The target was a YD repeat-containing protein from Entomospira.

Target sequence: MRTYKILLLIIWLSFGLTSLTAEQPATQGYEERRNKQGVLQYSAIDSNDDGVLDTFYYYDNNGKLERQEIDSNHDGKIDIIIYYIDGVYISRIERDIDGDGSFREKKVF

Starting minibinder sequence: DEELELFKKRFDKLKELLESDKDLDEEDLIYLWDQLNIIFQEAIKYMKKTGDIEELKKFAKEFSKFRLKIIERLFDQ

Folding the sequences together gives this model.
């Protein structure tokens, strides 16, 4: 019974003060987007330091993690999708093992 | 820095478990996945506090390798 959302909410509230921040493409390996209520909706990270974001987190309107997408071979295409229940429990993993967008390799928990 | 040493120590323990000869079942692999996510989120929090983006990049590289190993093991079950 782990509540991941409380920690994420606290962390991201400290960044909500930048109402006049210029739109910045100069991510230092990390970016995020919040809705008008300050609730995290998206974040992404550059996990191999090649200047391209490759791991993406998508949250529902309540800030619960619902999906993660990974470009694991760094070819610019997502090849792993991970789905969550209640923001914390892995429910399904899909892999695009052929590189053609089919995601035919699937594991359900 | 005690906080950084703690993250490294926890991460090293998870790496050791994943690399052991022990047969890890699906429940074990899910536990490792959850623990890596927790450690990674706390590492992000620490690096935002300290401004040390280079340390965050090092952690991201290591975490990415081990998360991919866990995913491969889950599909081998």
């Amino acid at each position: 019974m782990r509540t991941y959302k409380i920690l994420l909410l606290i962390i991201w509230l400290s960044f909500g003060l930048t109402s006049l921040t210029a739109e910045q493409p100069a991510t230092q390996g990390y970016e995020e987007r919040r809705n008008k209520q300050g609730v995290l909706q998206y974040s992404a990270i550059d996990s191999n330091d090649d200047g391209v974001l490759d791991t993406f987190y998508y949250y529902d309107n309540n800030g619960k993690l619902e999906r993660q997408e990974i470009d694991s071979n760094h070819d610019g295409k997502i090849d792993i999708i991970i789905y969550y229940i209640d923001g914390v429990y892995i429910s399904r993993i899909e892999r695009d093992i052929d590189g053609d967008g089919s995601f035919r390799e699937k594991k359900v928990f | 820095d005690e906080e950084l040493e703690l993250f490294k120590k926890r991460f090293d323990k998870l790496k050791e478990l994943l690399e052991s000869d022990k047969d890890l079942d699906e429940e074990d692999l899910i536990y490792l996945w959850d623990q890596l996510n927790i450690i990674f989120q706390e590492a992000i929090k620490y690096m935002k506090k300290t401004g040390d983006i280079e340390e965050l990049k090092k952690f991201a590289k290591e975490f990415s390798k081990f998360r991919l190993k866990i995913i491969e093991r889950l599909f081998d079950q």

All structures and binding outcomes described here were computational predictions, and none was measured.

The first variant, Lys57Met/Ala60Pro, was predicted to impair binding. Lys57, in the binder's third helix, had formed a salt bridge with the target's Asp49, whereas uncharged methionine only grazed Asp46. Pro60 stayed against the target's Ser47, as alanine had, but the binder shifted its position. Both the lost charge pair and proline's tendency to distort a helix could have contributed. The starting sequence remained the working design.

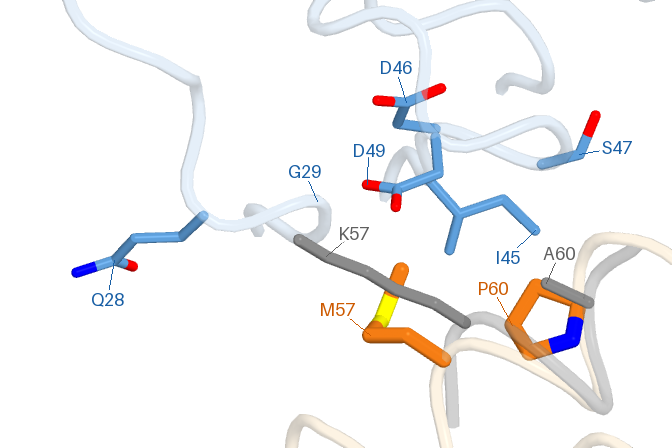
Lys57Met/Ala60Pro near the target's Asp46, Ser47 and Asp49, with old side chains in gray, new ones in orange and target residues in blue. In every panel, a dashed line is a polar contact in that particular model; only those that persist from model to model count as bonds in the text.

Ile30Leu/Asp34Tyr came out ahead in the prediction and became the working design. Both positions lay in the binder's second helix. Leu30 kept isoleucine's contact with the target's Phe109 and also reached Ile90, while Tyr34 rested against Val88, which aspartate had hardly reached. These hydrophobic target residues plausibly suited a differently branched aliphatic chain and an aromatic ring, though neither change was tested alone.

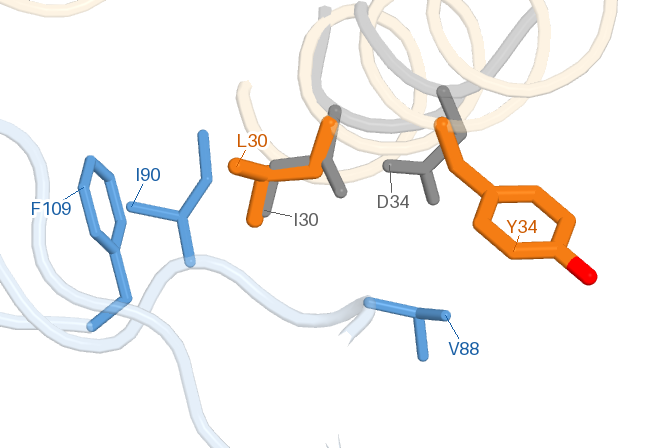
Ile30Leu/Asp34Tyr with the target's Val88, Ile90 and Phe109.

With Glu26His/Lys57Phe/Leu68Ser, the modelled interface deteriorated sharply. The binder's Glu26 had paired with the target's Lys107 and leaned on Phe109, and its Leu68 had touched Ser72; neither replacement held a lasting contact. Phe57 lay against the target's Gly29 and Asp46 but gave up the bridge to Asp49. Losing charge pairs in both helices, along with some packing, probably outweighed the ring's new contacts.

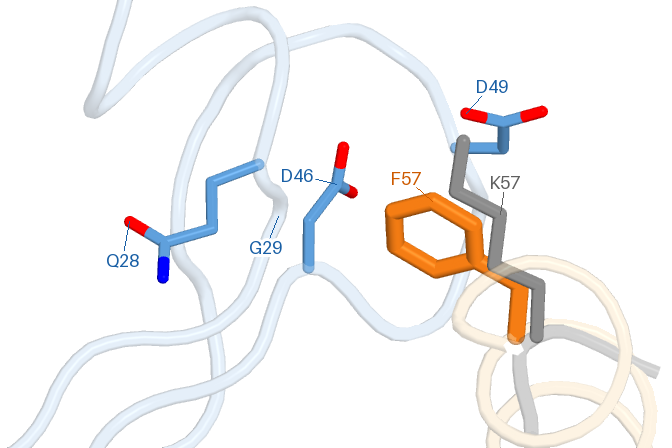
Lys57Phe with the target's Gly29, Asp46 and Asp49.

Met47Trp/Phe75Arg fell far behind the working design in the prediction. Bulky tryptophan lost methionine's contact with the target's Tyr30. Near the end of the binder's third helix, Phe75 had nestled among the target's Ile93, Arg95, Glu105, Lys106 and Lys107. Arginine formed a salt bridge with Glu105, but placed its charge near Arg95 and left the rest of that site. Despite its charged residues, this patch seemed to offer mainly a hydrocarbon surface, better suited to a ring.

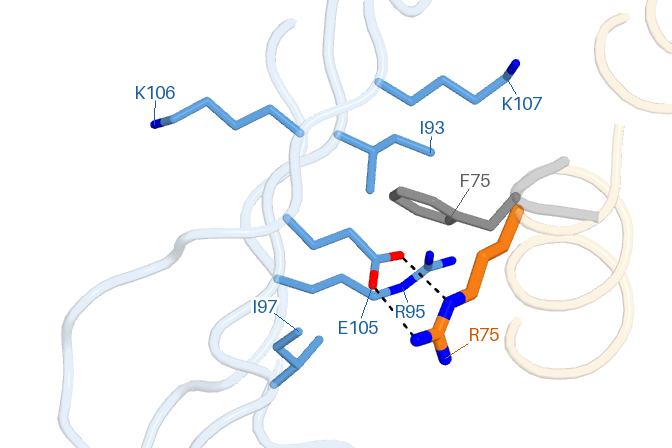
Phe75Arg among the target's Ile93, Arg95, Glu105, Lys106 and Lys107.

Asp52Lys/Arg67Gln left predicted binding about the same and was not kept. The binder's loop position 52 made no persistent target contact with either charge. In the third helix, Gln67 replaced arginine's hydrogen bond to the target's Tyr57 with one to Gln68, which may have been a roughly even exchange.

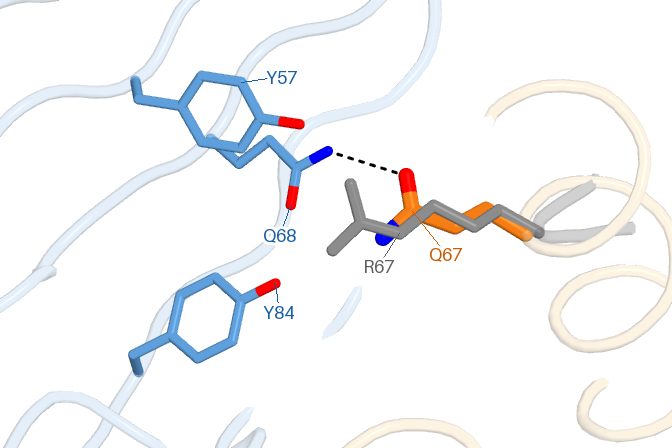
Arg67Gln with the target's Tyr57 and Gln68.

Leu74Tyr/Phe75Tyr was predicted to impair binding severely. Tyr74 kept leucine's contacts with the target's Lys107 and Phe109 and added a hydrogen bond to Lys107, but Tyr75 no longer reached Lys106 or Lys107. The binder moved, gaining some contacts along its second helix while Leu30 lost the target's Ile90 and Trp33 lost its hydrogen bond to Tyr84. The larger, more polar pair apparently could not fit without disturbing the neighboring helix.

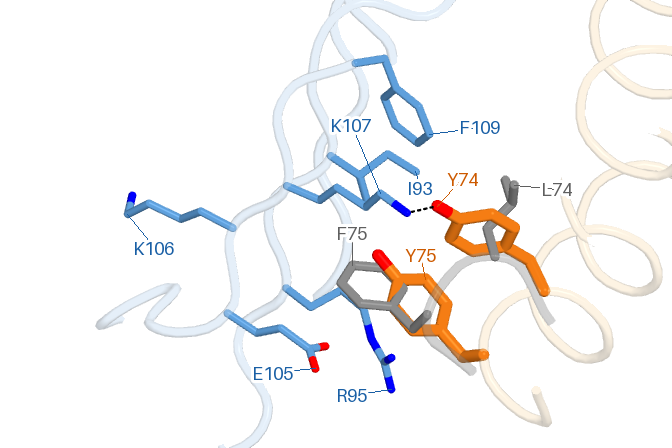
Leu74Tyr/Phe75Tyr with the target's Ile93, Arg95, Lys107 and Phe109.

For Leu30Val/Ala60Ile/Ile71Lys, the prediction was much poorer. The original residues had touched the target's Ile90 and Phe109, Ser47, and Ile80, respectively, but the variant could not be placed reliably, so its contacts were unknown. A shorter chain at 30, crowding at 60 or a charge facing hydrophobic Ile80 were all possible causes.

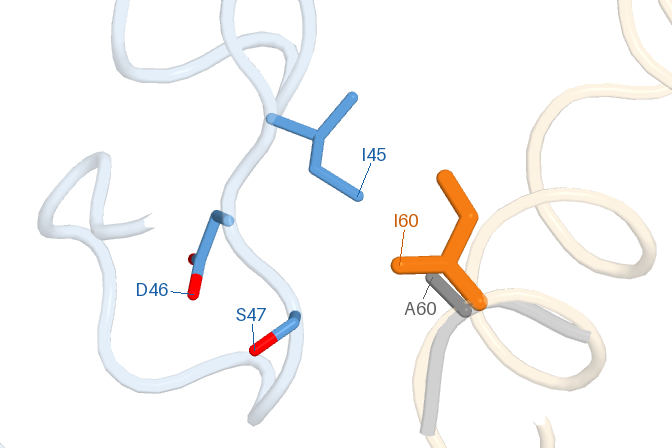
Ala60Ile near the target's Ile45, Asp46 and Ser47, with the variant laid onto the earlier design's pose.

Glu26Asp/Gly51Tyr/Arg67Val came out behind in the prediction. Asp26 preserved the salt bridge with the target's Lys107 but, being shorter, lost Phe109. Tyr51, replacing a loop glycine that made no stable contact, only brushed the target's Glu23. Val67 could not hydrogen-bond to Tyr57 and scarcely met Ile70. The new side chains thus seemed to offer little in return for the lost contacts.

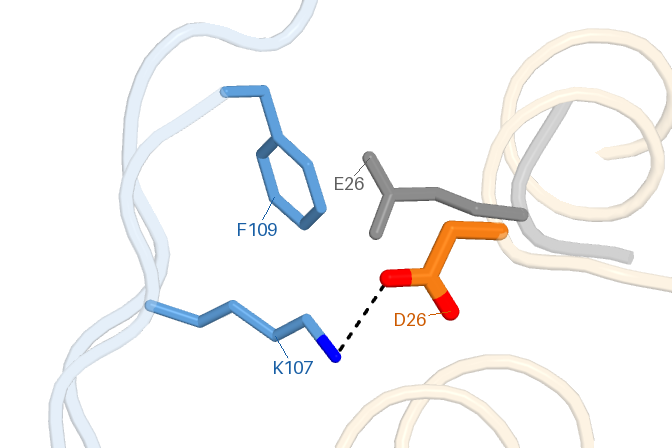
Glu26Asp with the target's Lys107 and Phe109.

Ala60Leu/Arg67Lys made no appreciable difference to the modelled interface and was set aside. Leu60 leaned on the target's Ile45 instead of Ser47, while Lys67 lost the hydrogen bond to Tyr57 and only skimmed that residue and Gln68. Either a hydrophobic gain offset a polar loss, or neither mattered much.

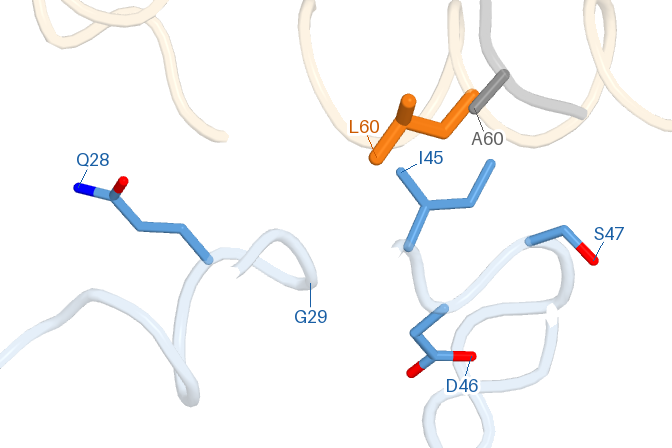
Ala60Leu with the target's Ile45 and Ser47.

Phe40Tyr/Ile44Val was predicted to improve binding and was carried forward. In the second helix, Tyr40 retained phenylalanine's contact with the target's Ile45 and extended to Tyr57, while the smaller Val44 still touched Tyr30. The binder's Leu56 now met Tyr30 too, although its Lys48 slipped off that ring. The pair may have let both helices settle better over this aromatic and aliphatic patch.

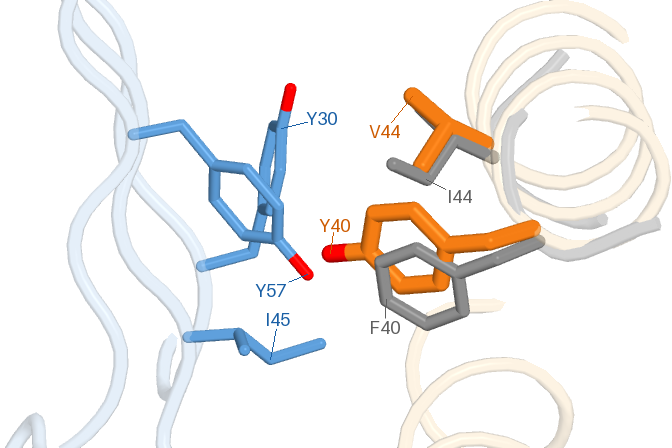
Phe40Tyr/Ile44Val with the target's Tyr30, Ile45 and Tyr57.

Leu36Ala/Gln41Lys/Ser64Leu finished level with the new working design in the prediction and was not adopted. Binder positions 36 and 41 did not engage the target before or after. Ser64 had been in faint contact with the target's Ser47, and leucine found a hydrophobic partner in Ile70. However, the binder's Tyr40 lost Ile45 and its Met47 lost Tyr30, perhaps cancelling the gains.

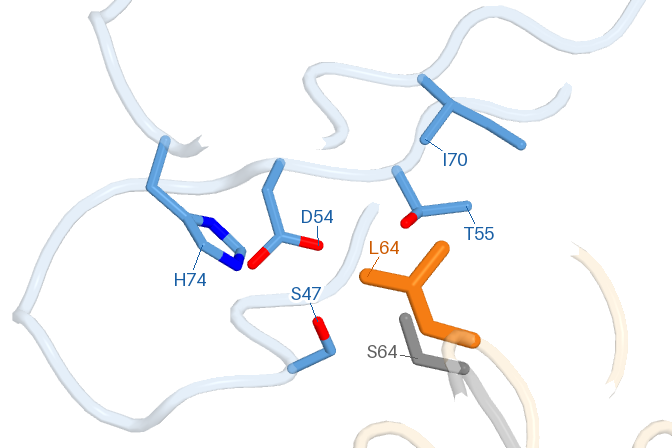
Ser64Leu with the target's Ser47 and Ile70.

The modelled interface deteriorated with Tyr40Phe/Met47Leu/Arg67His. Phe40 made only glancing contact with the target's Ile45 and Tyr57, and Leu47 lost Tyr30. His67 surrendered arginine's hydrogen bond to Tyr57 and its contact with Ile70, hardly reaching Gln68 instead. Each replacement had less reach than the original, which may have loosened the middle of the interface.

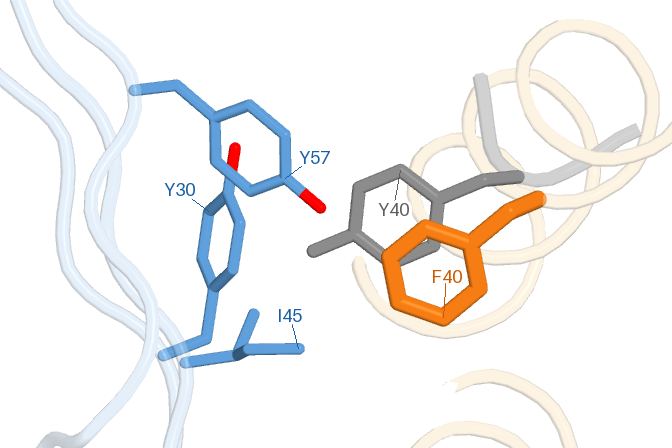
Tyr40Phe with the target's Tyr30, Ile45 and Tyr57.

Lys48Leu/Glu72Asp brought a large drop in predicted binding. Asp72 maintained glutamate's salt bridge with the target's Arg95. At the end of the second helix, Lys48 had paired with the target's Glu32, despite lying near positive Arg34. Leucine instead lay against Tyr30, and the binder's Val44 and Met47 both lost that ring. The missing charge pair and disrupted packing made position 48 the likelier cause.

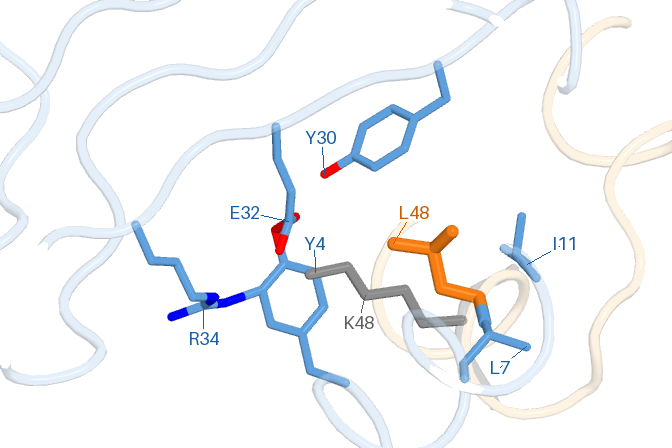
Lys48Leu with the target's Tyr30, Glu32 and Arg34.

Lys57Leu/Arg67Gln was predicted to weaken binding. Leu57 touched the target's Gly29 but could not pair with Asp49, and Gln67 exchanged Tyr57 and Ile70 for a hydrogen bond to Gln68. Since Arg67Gln had appeared in a neutral variant, while every hydrophobic replacement of Lys57 had accompanied a decline, the lost salt bridge was the stronger suspect.

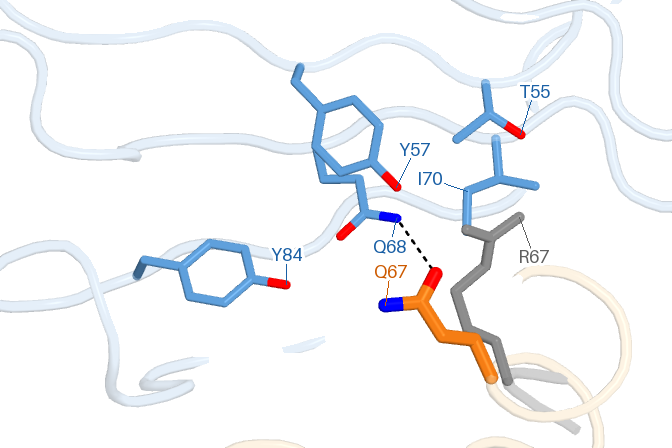
Arg67Gln with the target's Tyr57, Gln68 and Ile70.

Phe63His/Arg67Gln/Glu72Asp improved the modelled interface and became the working design. All lay in the third helix. His63, like phenylalanine, only grazed the target's Tyr57; Gln67 again bonded to Gln68 in place of Tyr57; and Asp72 kept the bridge to Arg95. The binder's Lys61 also regained contact with the target's Asn48. These modest differences did not clearly explain the gain, but the tolerance of Asp72 here strengthened the earlier case against Lys48Leu.

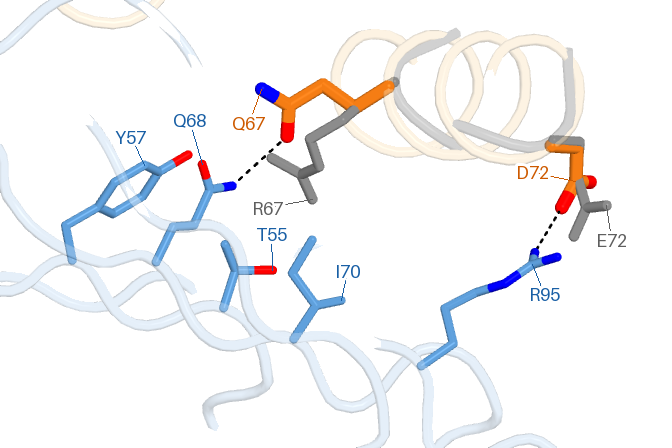
Arg67Gln/Glu72Asp with the target's Tyr57, Gln68 and Arg95.

Predicted binding held steady with Glu26Gln/Tyr40Phe, so the working design stayed as it was. Gln26 lost the salt bridge with the target's Lys107 but still rested on Phe109. Phe40 touched both Ile45 and Tyr57, where tyrosine had by then touched only Tyr57. Unless the changes offset each other, neither the charge at 26 nor the hydroxyl at 40 was essential.

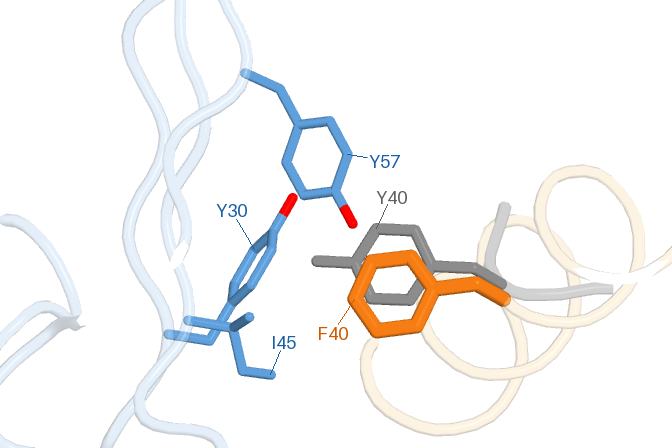
Tyr40Phe with the target's Ile45 and Tyr57.

Tyr40Phe/Ser64Leu came out behind in the prediction. Phe40 moved from the target's Tyr57 to Ile45. Ser64 had formed a hydrogen bond with the target's Ser47 in this working design, and leucine replaced it with nonpolar contacts to Ser47 and Ile70. The binder's Val44 and Met47 also lost Tyr30. Each change had appeared in a neutral variant, so the cost probably depended on their combination or on the newer background.

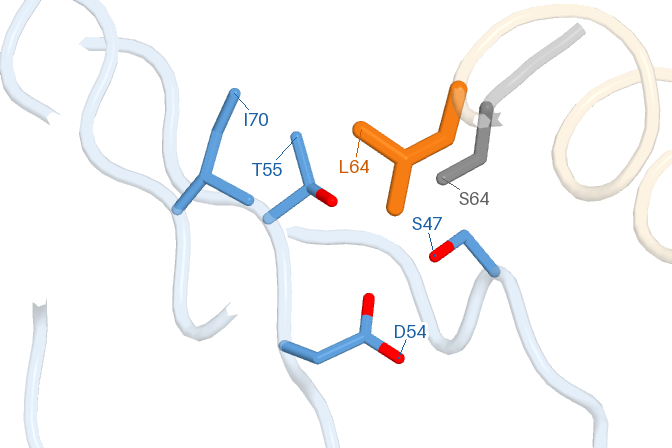
Ser64Leu with the target's Ser47 and Ile70.

Ile53Tyr/Lys61Asn was predicted to impair binding. Tyr53, early in the third helix, lay against the target's Gln28 just as isoleucine had. Asn61 traded lysine's contact with Asn48 for a hydrogen bond to the backbone of Ser47. Meanwhile, the binder's Tyr40 lost Tyr57 and its Met47 lost Tyr30, suggesting that the new bond did not make up for poorer packing nearby.

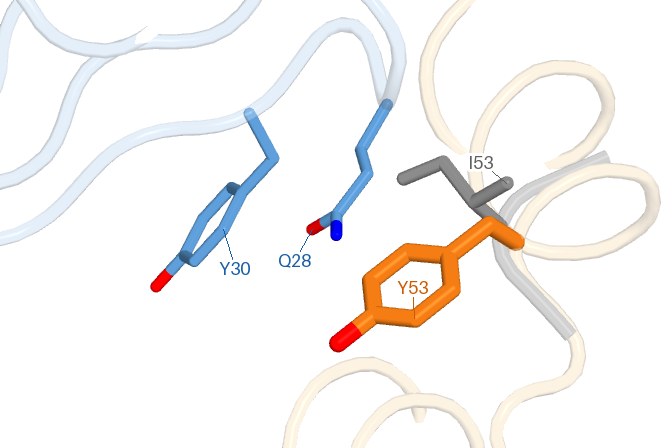
Ile53Tyr with the target's Gln28 and Tyr30.

The best design overall therefore combined Ile30Leu/Asp34Tyr, Phe40Tyr/Ile44Val and Phe63His/Arg67Gln/Glu72Asp. It came out far ahead of the starting design in the prediction, with a confidently modelled interface.

Final sequence: DEELELFKKRFDKLKELLESDKDLDEEDLLYLWYQLNIIYQEAVKYMKKTGDIEELKKFAKEHSKFQLKIIDRLFDQ

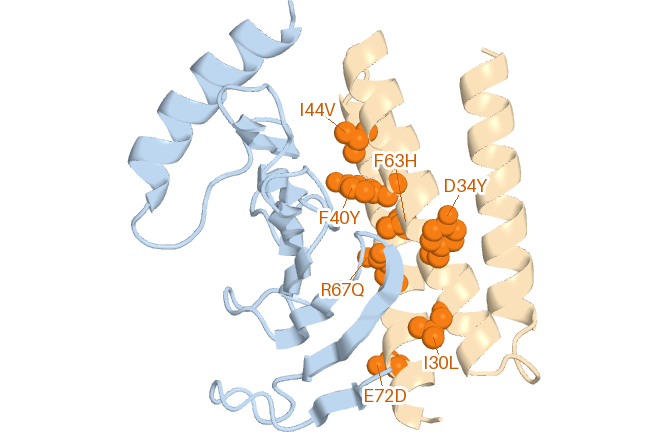
The final complex, with the target in pale blue, the binder in pale orange and side chains that differ from the start as orange spheres.

Taken together, the predictions favored two binder helices covering the target's strands with closely fitted nonpolar side chains. At one end, Leu30, Trp33 and Tyr34 covered the target's Ile82, Val88, Ile90 and Phe109, with Trp33 and Asn37 hydrogen-bonding to Tyr84. Alongside them, Ile71 met the target's Ile80, Leu74 met Phe109, and Phe75 filled the site between Ile93 and Lys107. At the other end, an aromatic ring at 40, with Val44, Met47, Leu56 and Ala60, covered the target's Tyr30, Ile45 and Tyr57.

Around this packing, the predictions favored lysines at 48 and 57, facing the target's Glu32 and Asp49. The best design also placed an acid at 72 opposite Arg95, and neutral polar residues at 64 and 67 to hydrogen-bond with Ser47 and Gln68. At binder position 26, enough length to reach Phe109 appeared to matter more than charge.

The predictions argued against hydrophobic replacements for Lys48 or Lys57, arginine or tyrosine at 75, replacing Met47, proline within the third helix, and a charge at 71. Because changes always came in groups, these preferences remained inferences, and a new contact often brought no predicted benefit when established packing was lost elsewhere.